# Design review: a nanobody against cytidine deaminase

The target is cytidine deaminase: MTDTSALDPEDRKIVTLARSARARNGVPEGAAVRDETGRTYVAGTVDLDSLKLSALRTAVAMAVASGAKSLEAAAVVTEAETASDADRAAVRDLGGPQTPVLVAGPDGTVRETVTAG

The starting nanobody, numbered sequentially rather than by an antibody scheme: QLQLVESGGGLVQAGGSLRLSCTASGFTDGMGWFRQGPGKEREFVASINRSGSSTYYADSVKGRFTISRDNAKNTLYLQMNSLKSEDTAVYYCAAVGFVSVDLNWLEEEIDYWGKGTRVTVSS

In silico complex, binder last:
């Protein structure tokens, strides 16, 4: 299994950005996705009356709206044990089933890396 | 390699004005300014998104400093008015390679730094 302490710097960066987004905005989750050109899209949980999006789905939406064609990696910072099925589905839609999703706790420690499936 | 080159620093009397410039060698998303005063840690000053439509300022400079950018020239500006002695610092141009609505950046989020330009505000 991938050693979380030896993460590629670019993967460590998206975890760091996701953690900062969660903390700065005081929301349940933060997320970041990196597209095929290396550009990163960072978001926190959206919880409006009529619009509710997880952090990871929001980050994917930002990437799509910005013209991204695929994803190299995704990260979510959450208290949950793993990435939700809906989050993984959104990552899979853009990046394909082999896209790694790094799941980290609030302190930024990666608990696991799963594929979007 | 993105290169950021600052200019416009110098010596100015309290109450005076200076305009800093930073030219980027290529495409940037958000850009901003940090500063490091004598014996202090580097601190956030101001930031601006890619389009220039959103800006964010540290409380200590709000109302006195104005950040802007000219994407046709790949240049970021900081207009500093009503300067105080506590504004004395090396000012660093900063740029990020990520897209976020958050403009209140932490130092560890910055992808690219300039070499800095010194501003000295005398009494």

Every structure and outcome here comes from computational prediction, and none is measured in a laboratory.

## Step 1: D102->F

D102->F is predicted to be deleterious. In the starting design, binder D102 rests against target R24, forms a salt bridge with it and hydrogen-bonds to target N25. Phenylalanine can make neither polar interaction, and the variant is placed too uncertainly to show whether anything compensates. The starting design remains the running best.

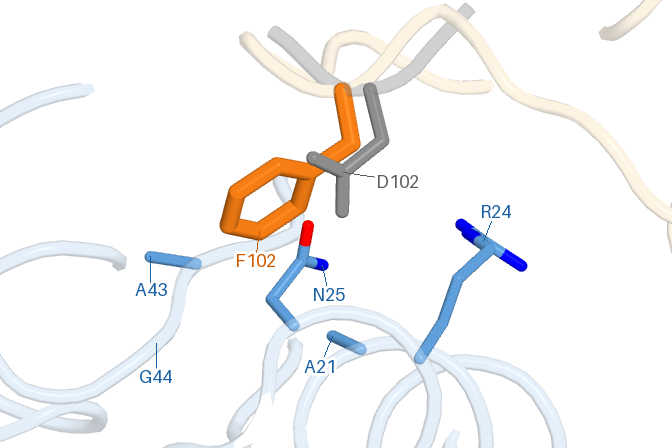
D102->F near target A21, R24 and N25, with the old side chain in gray, the new one in orange and target residues in blue. In every panel, a dashed line is a polar contact in that particular model; the discussion ignores those that don't recur across predictions.

## Step 2: F98->T/D102->V/E109->D

F98->T/D102->V/E109->D comes out behind in the prediction. Binder F98 covers target L17, T40 and V42, while binder E109 touches L17, makes a backbone hydrogen bond with target K13 and, like D102, pairs with target R24. The substitutions remove a ring, remove a charge and shorten an acidic side chain. No reliable pose emerges, and their effects cannot be separated.

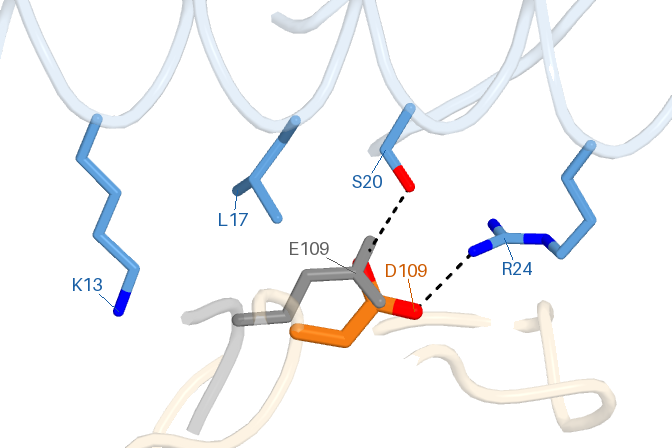
E109->D, shown with target K13, L17, S20 and R24.

## Step 3: F98->V

With F98->V alone, predicted binding is reduced. Valine is still hydrophobic, but it may be too short to span target L17, T40 and V42 as the ring does. The variant's own contacts are uncertain, so this need for size is an inference. The running best keeps F98.

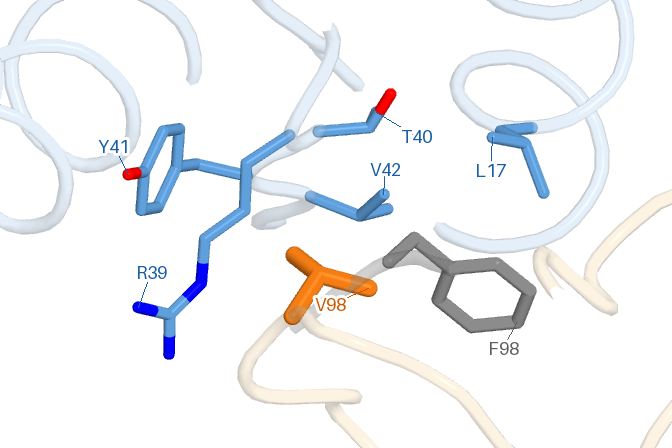
F98->V beside target L17 and the strand from R39 to V42.

## Step 4: V101->M

The V101->M variant is expected to be a stronger binder and becomes the running best. Neither valine nor methionine holds a consistent contact with the target at this stage, and binder V99 loses its packing against target R39. The contacts do not explain the gain.

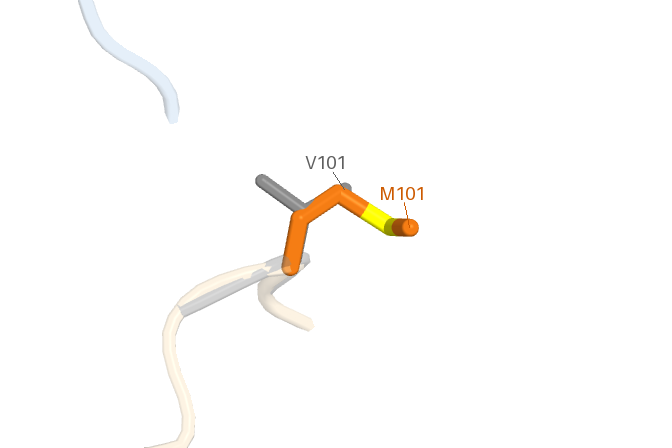
V101->M, with no target residue near enough to draw.

## Step 5: V99->I

V99->I is predicted to be neutral. Binder V99 forms backbone-to-backbone hydrogen bonds with target T40 and V42 and leans on target Y41. Isoleucine preserves all of this and also reaches target R39. Both side chains are beta-branched and suit an extended backbone, which may make them interchangeable here. The running best keeps valine.

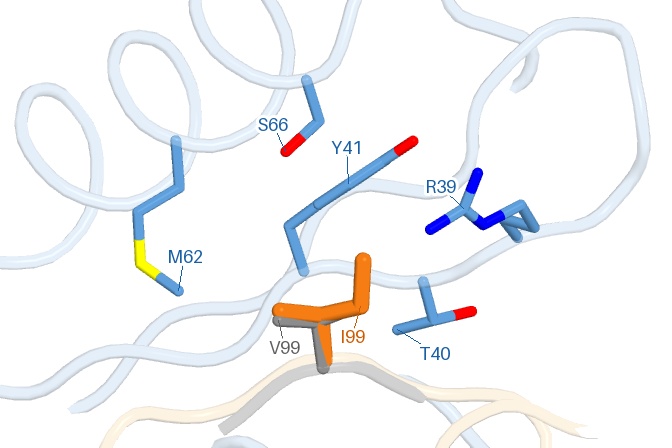
V99->I among target R39, T40, Y41, M62 and S66.

## Step 6: L103->P

L103->P brings a large predicted loss and is dropped. Binder L103 has no persistent target contact, so lost contacts offer no explanation, and the variant cannot be placed reliably. Proline restricts the backbone and lacks an amide hydrogen, so it may distort the loop carrying the neighboring interface residues.

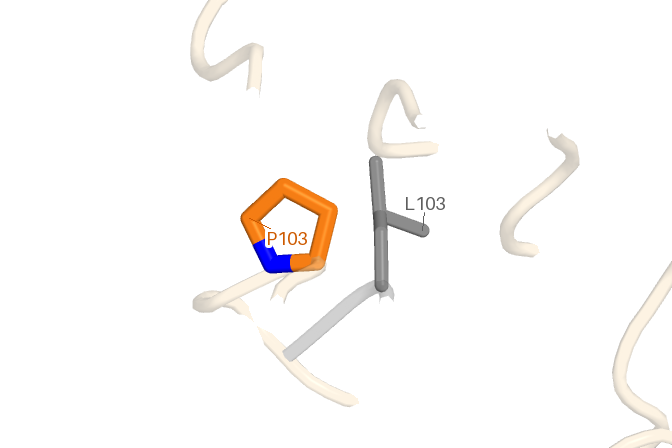
L103->P, with no target residue within drawing range.

## Step 7: D102->G

Predicted binding is sharply reduced by D102->G. Glycine has no side chain to replace the aspartate's packing and salbridge-forming contact with target R24 or its hydrogen bond to target N25. It may also loosen the binder loop, although the resulting pose is too uncertain to confirm that. The running best is unchanged.

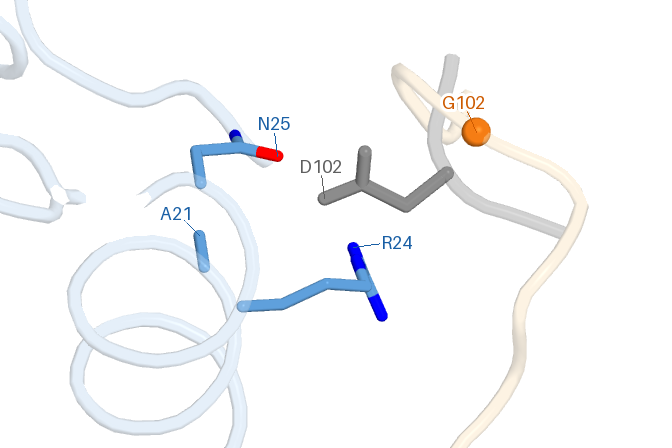
D102->G next to target A21, R24 and N25.

## Step 8: V99->K

V99->K comes out far behind in the prediction, with no dependable pose. The valine lies against target Y41, where the binder backbone pairs with target T40 and V42. Lysine would bring a flexible, positive side chain close to target R39. Since isoleucine is tolerated, the site appears to prefer a branched hydrophobic residue, and V99 stays.

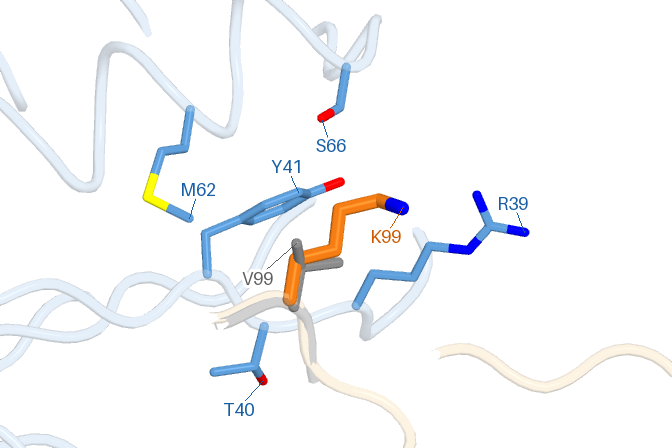
V99->K with target R39, T40, Y41, M62 and S66.

## Step 9: D29->W/W105->Q/D111->W

D29->W/W105->Q/D111->W is predicted to be strongly deleterious and is not kept. Binder D29 and D111 form salt bridges with target R39 and K13, respectively, which tryptophan cannot reproduce. Binder W105 has no stable target contact but might support the loop's shape. The variant's placement is unresolved, and no single substitution can be blamed.

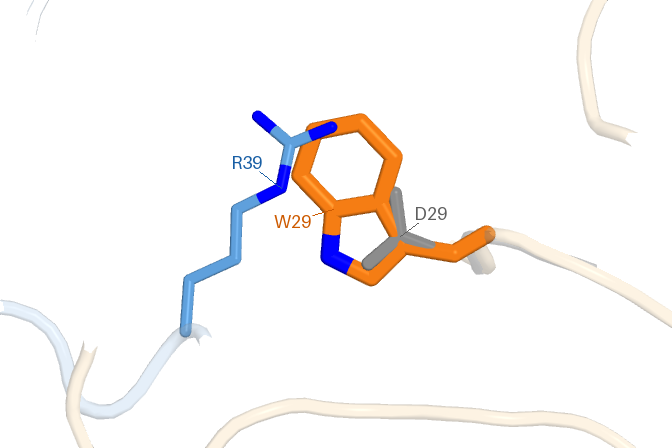
D29->W near target R39, with the variant laid onto the earlier design's pose.

## Step 10: D111->E

D111->E leaves predicted binding essentially unchanged. Glutamate keeps the salt bridge that aspartate makes with target K13, suggesting that the flexible lysine accommodates either length of acidic side chain. The running best retains D111.

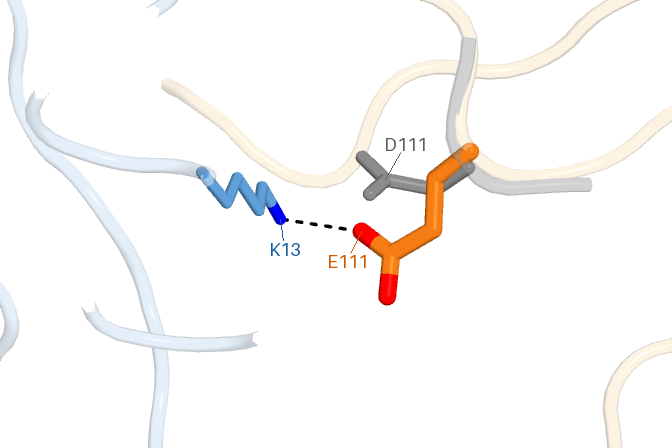
D111->E beside target K13.

## Step 11: D102->H

The D102->H variant is expected to be a weaker binder and is set aside. Histidine can form hydrogen bonds, but it lacks the negative charge that pairs binder D102 with target R24. That pairing may be lost without adequate replacement, though the prediction gives no trustworthy view of the new contacts.

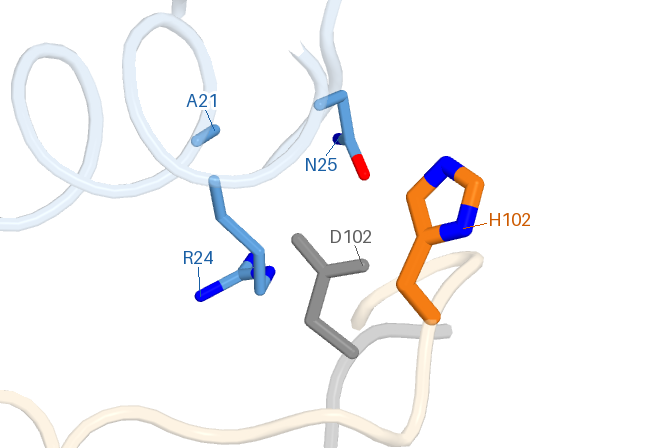
D102->H alongside target A21, R24 and N25.

## Step 12: F98->Q/L106->A/E109->Y

A large predicted loss follows F98->Q/L106->A/E109->Y, so the running best stands. The binder gives up the ring covering target L17, T40 and V42, a leucine that grazes target S20 and R24, and the glutamate that pairs with R24. Losing the ring would fit step 3, but with simultaneous substitutions and an uncertain pose the cause remains open.

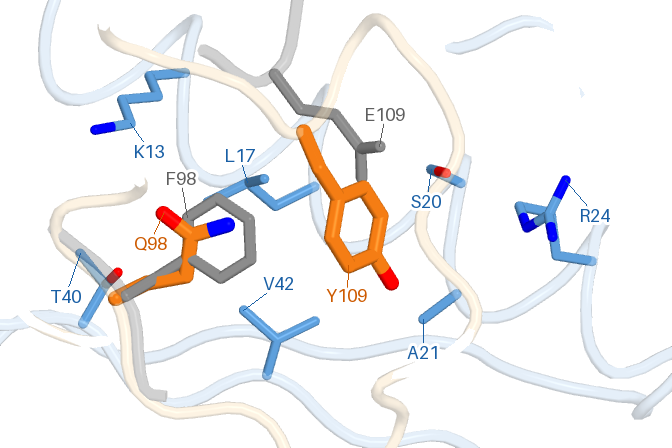
F98->Q/E109->Y with target K13, L17, S20, R24, T40 and V42.

## Step 13: L106->K

L106->K comes out behind in the prediction and is discarded. The leucine only brushes target S20 and R24, and lysine keeps just a marginal contact with R24. Binder V99 regains its packing against target R39, evidently without offsetting the loss. Repulsion between the new lysine and target R24 is a plausible cause.

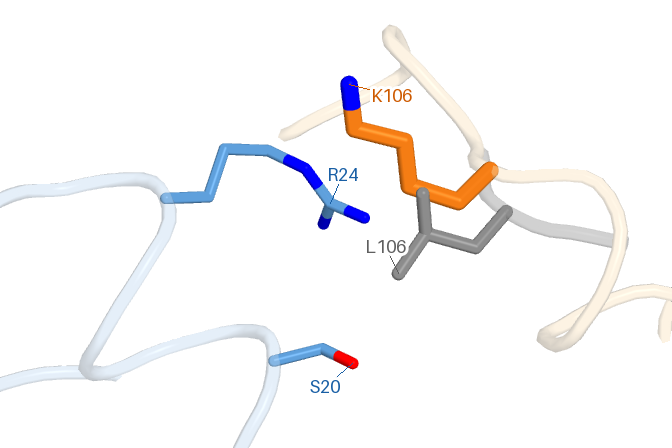
L106->K near target S20 and R24.

## Step 14: G97->E/F98->H/V99->I

Predicted binding is improved by G97->E/F98->H/V99->I, and all three join M101 in the running best. Binder position 97 trades a backbone-to-backbone hydrogen bond with target T40 for a backbone hydrogen bond with target K13. Binder H98 covers target L17, T40 and V42 as phenylalanine does, while I99 keeps the strand pairing and adds packing against target R39.

Elsewhere, binder M101 now touches target A43, and binder E108 hydrogen-bonds to target S20. V99->I is neutral alone in step 5, so the gain probably involves one or both of the other substitutions, but neither is isolated.

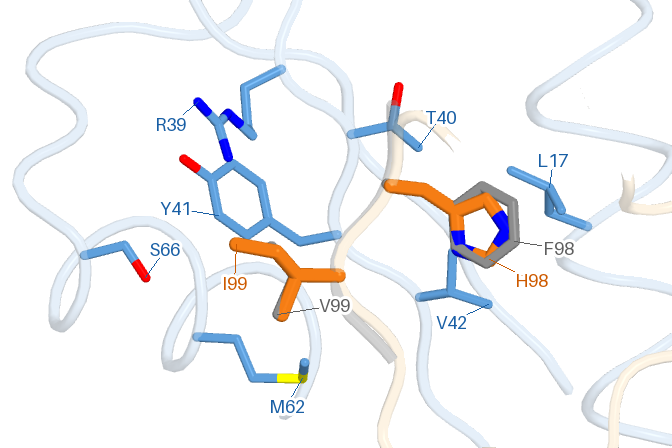
F98->H/V99->I against target L17, R39, T40, Y41 and V42.

## Step 15: D102->Y

D102->Y is predicted to be beneficial and is carried forward. The binder loses the aspartate's salt bridge with target R24, but tyrosine packs against target A21, N25 and G44 and hydrogen-bonds to the G44 backbone. Binder N104 also gains a hydrogen bond to target N25.

A negative charge at position 102 is therefore dispensable in this design. A ring tipped with a hydroxyl may supply a combination of reach and hydrogen bonding that phenylalanine, histidine and glycine lack. Those variants precede step 14, however, so the altered loop could also contribute.

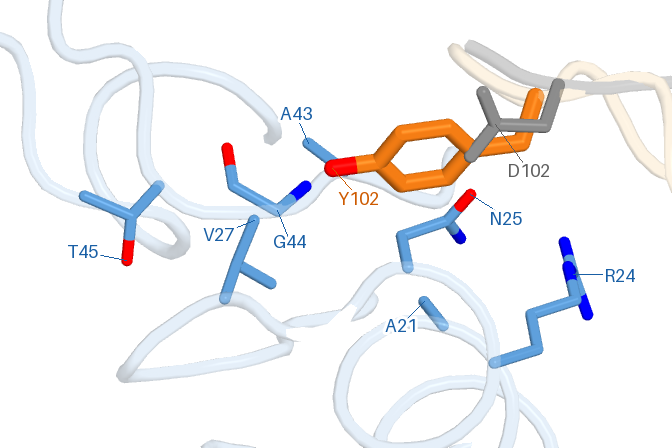
D102->Y among target A21, R24, N25, V27 and G44.

## Step 16: M101->A

With M101->A, the design is expected to be a much weaker binder. In the running best, M101 now lies across target A43, G44 and V46. Alanine keeps the backbone pairing with target V42 but loses this packing, which probably accounts for the drop. New contacts from binder Y102 to target A43 and from binder W105 to target R24 do not compensate, and methionine stays.

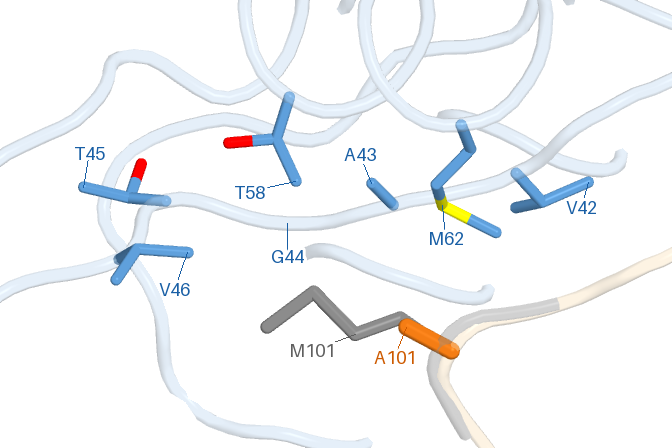
M101->A with target V42, A43, G44, V46, T58 and M62.

## Step 17: N104->I

N104->I gives a predicted loss and is not adopted. Isoleucine preserves both the backbone hydrogen bond and the packing with target R24, but it cannot make the asparagine's hydrogen bond to target N25. That missing polar contact is the likeliest explanation.

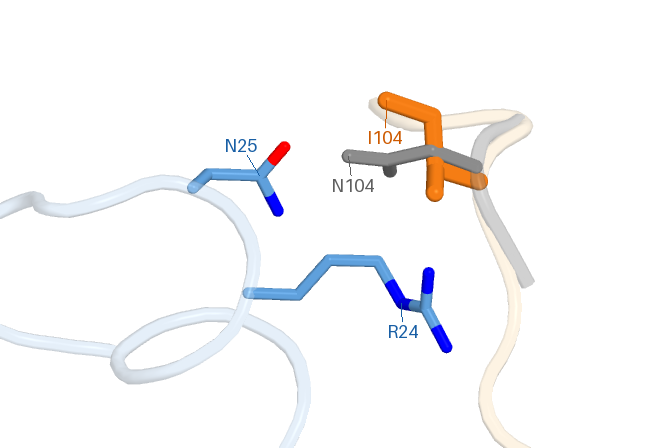
N104->I beside target R24 and N25.

## The final design and what the target favors

The overall best is the design from step 15: QLQLVESGGGLVQAGGSLRLSCTASGFTDGMGWFRQGPGKEREFVASINRSGSSTYYADSVKGRFTISRDNAKNTLYLQMNSLKSEDTAVYYCAAVEHISMYLNWLEEEIDYWGKGTRVTVSS

It carries G97->E/F98->H/V99->I/V101->M/D102->Y, has a confidently modelled interface and is expected to be a much stronger binder than the starting nanobody.

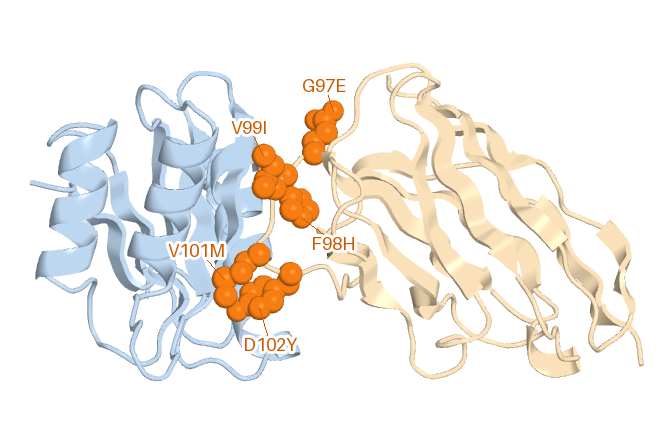
The whole final complex, with the target in pale blue, the binder in pale orange and the side chains that differ from the start as orange spheres.

The predictions favor a binder loop that pairs its backbone with target T40 and V42 through positions 99 and 101. Along that loop, they favor a ring at 98 (phenylalanine or histidine), valine or isoleucine at 99, and methionine at 101, long enough to reach target A43, G44 and V46. In the final loop, tyrosine is preferred to aspartate at 102, and asparagine at 104 supplies a hydrogen bond to target N25.

Acidic binder residues complement the target helix. Either aspartate or glutamate at 111 pairs with target K13. In the final model, binder E108 forms a salt bridge with target R19 and a hydrogen bond with S20, while binder E109 rests against target L17 and S20, although neither glutamate is tested alone. Binder R50 sits near the like charge of target R39, a possible liability that is also untested.

The predictions argue against lysine at binder positions 99 and 106, proline at 103 and glycine at 102. They also disfavor giving up the ring at 98, trimming 101 to alanine or replacing the amide at 104 with a hydrophobic side chain.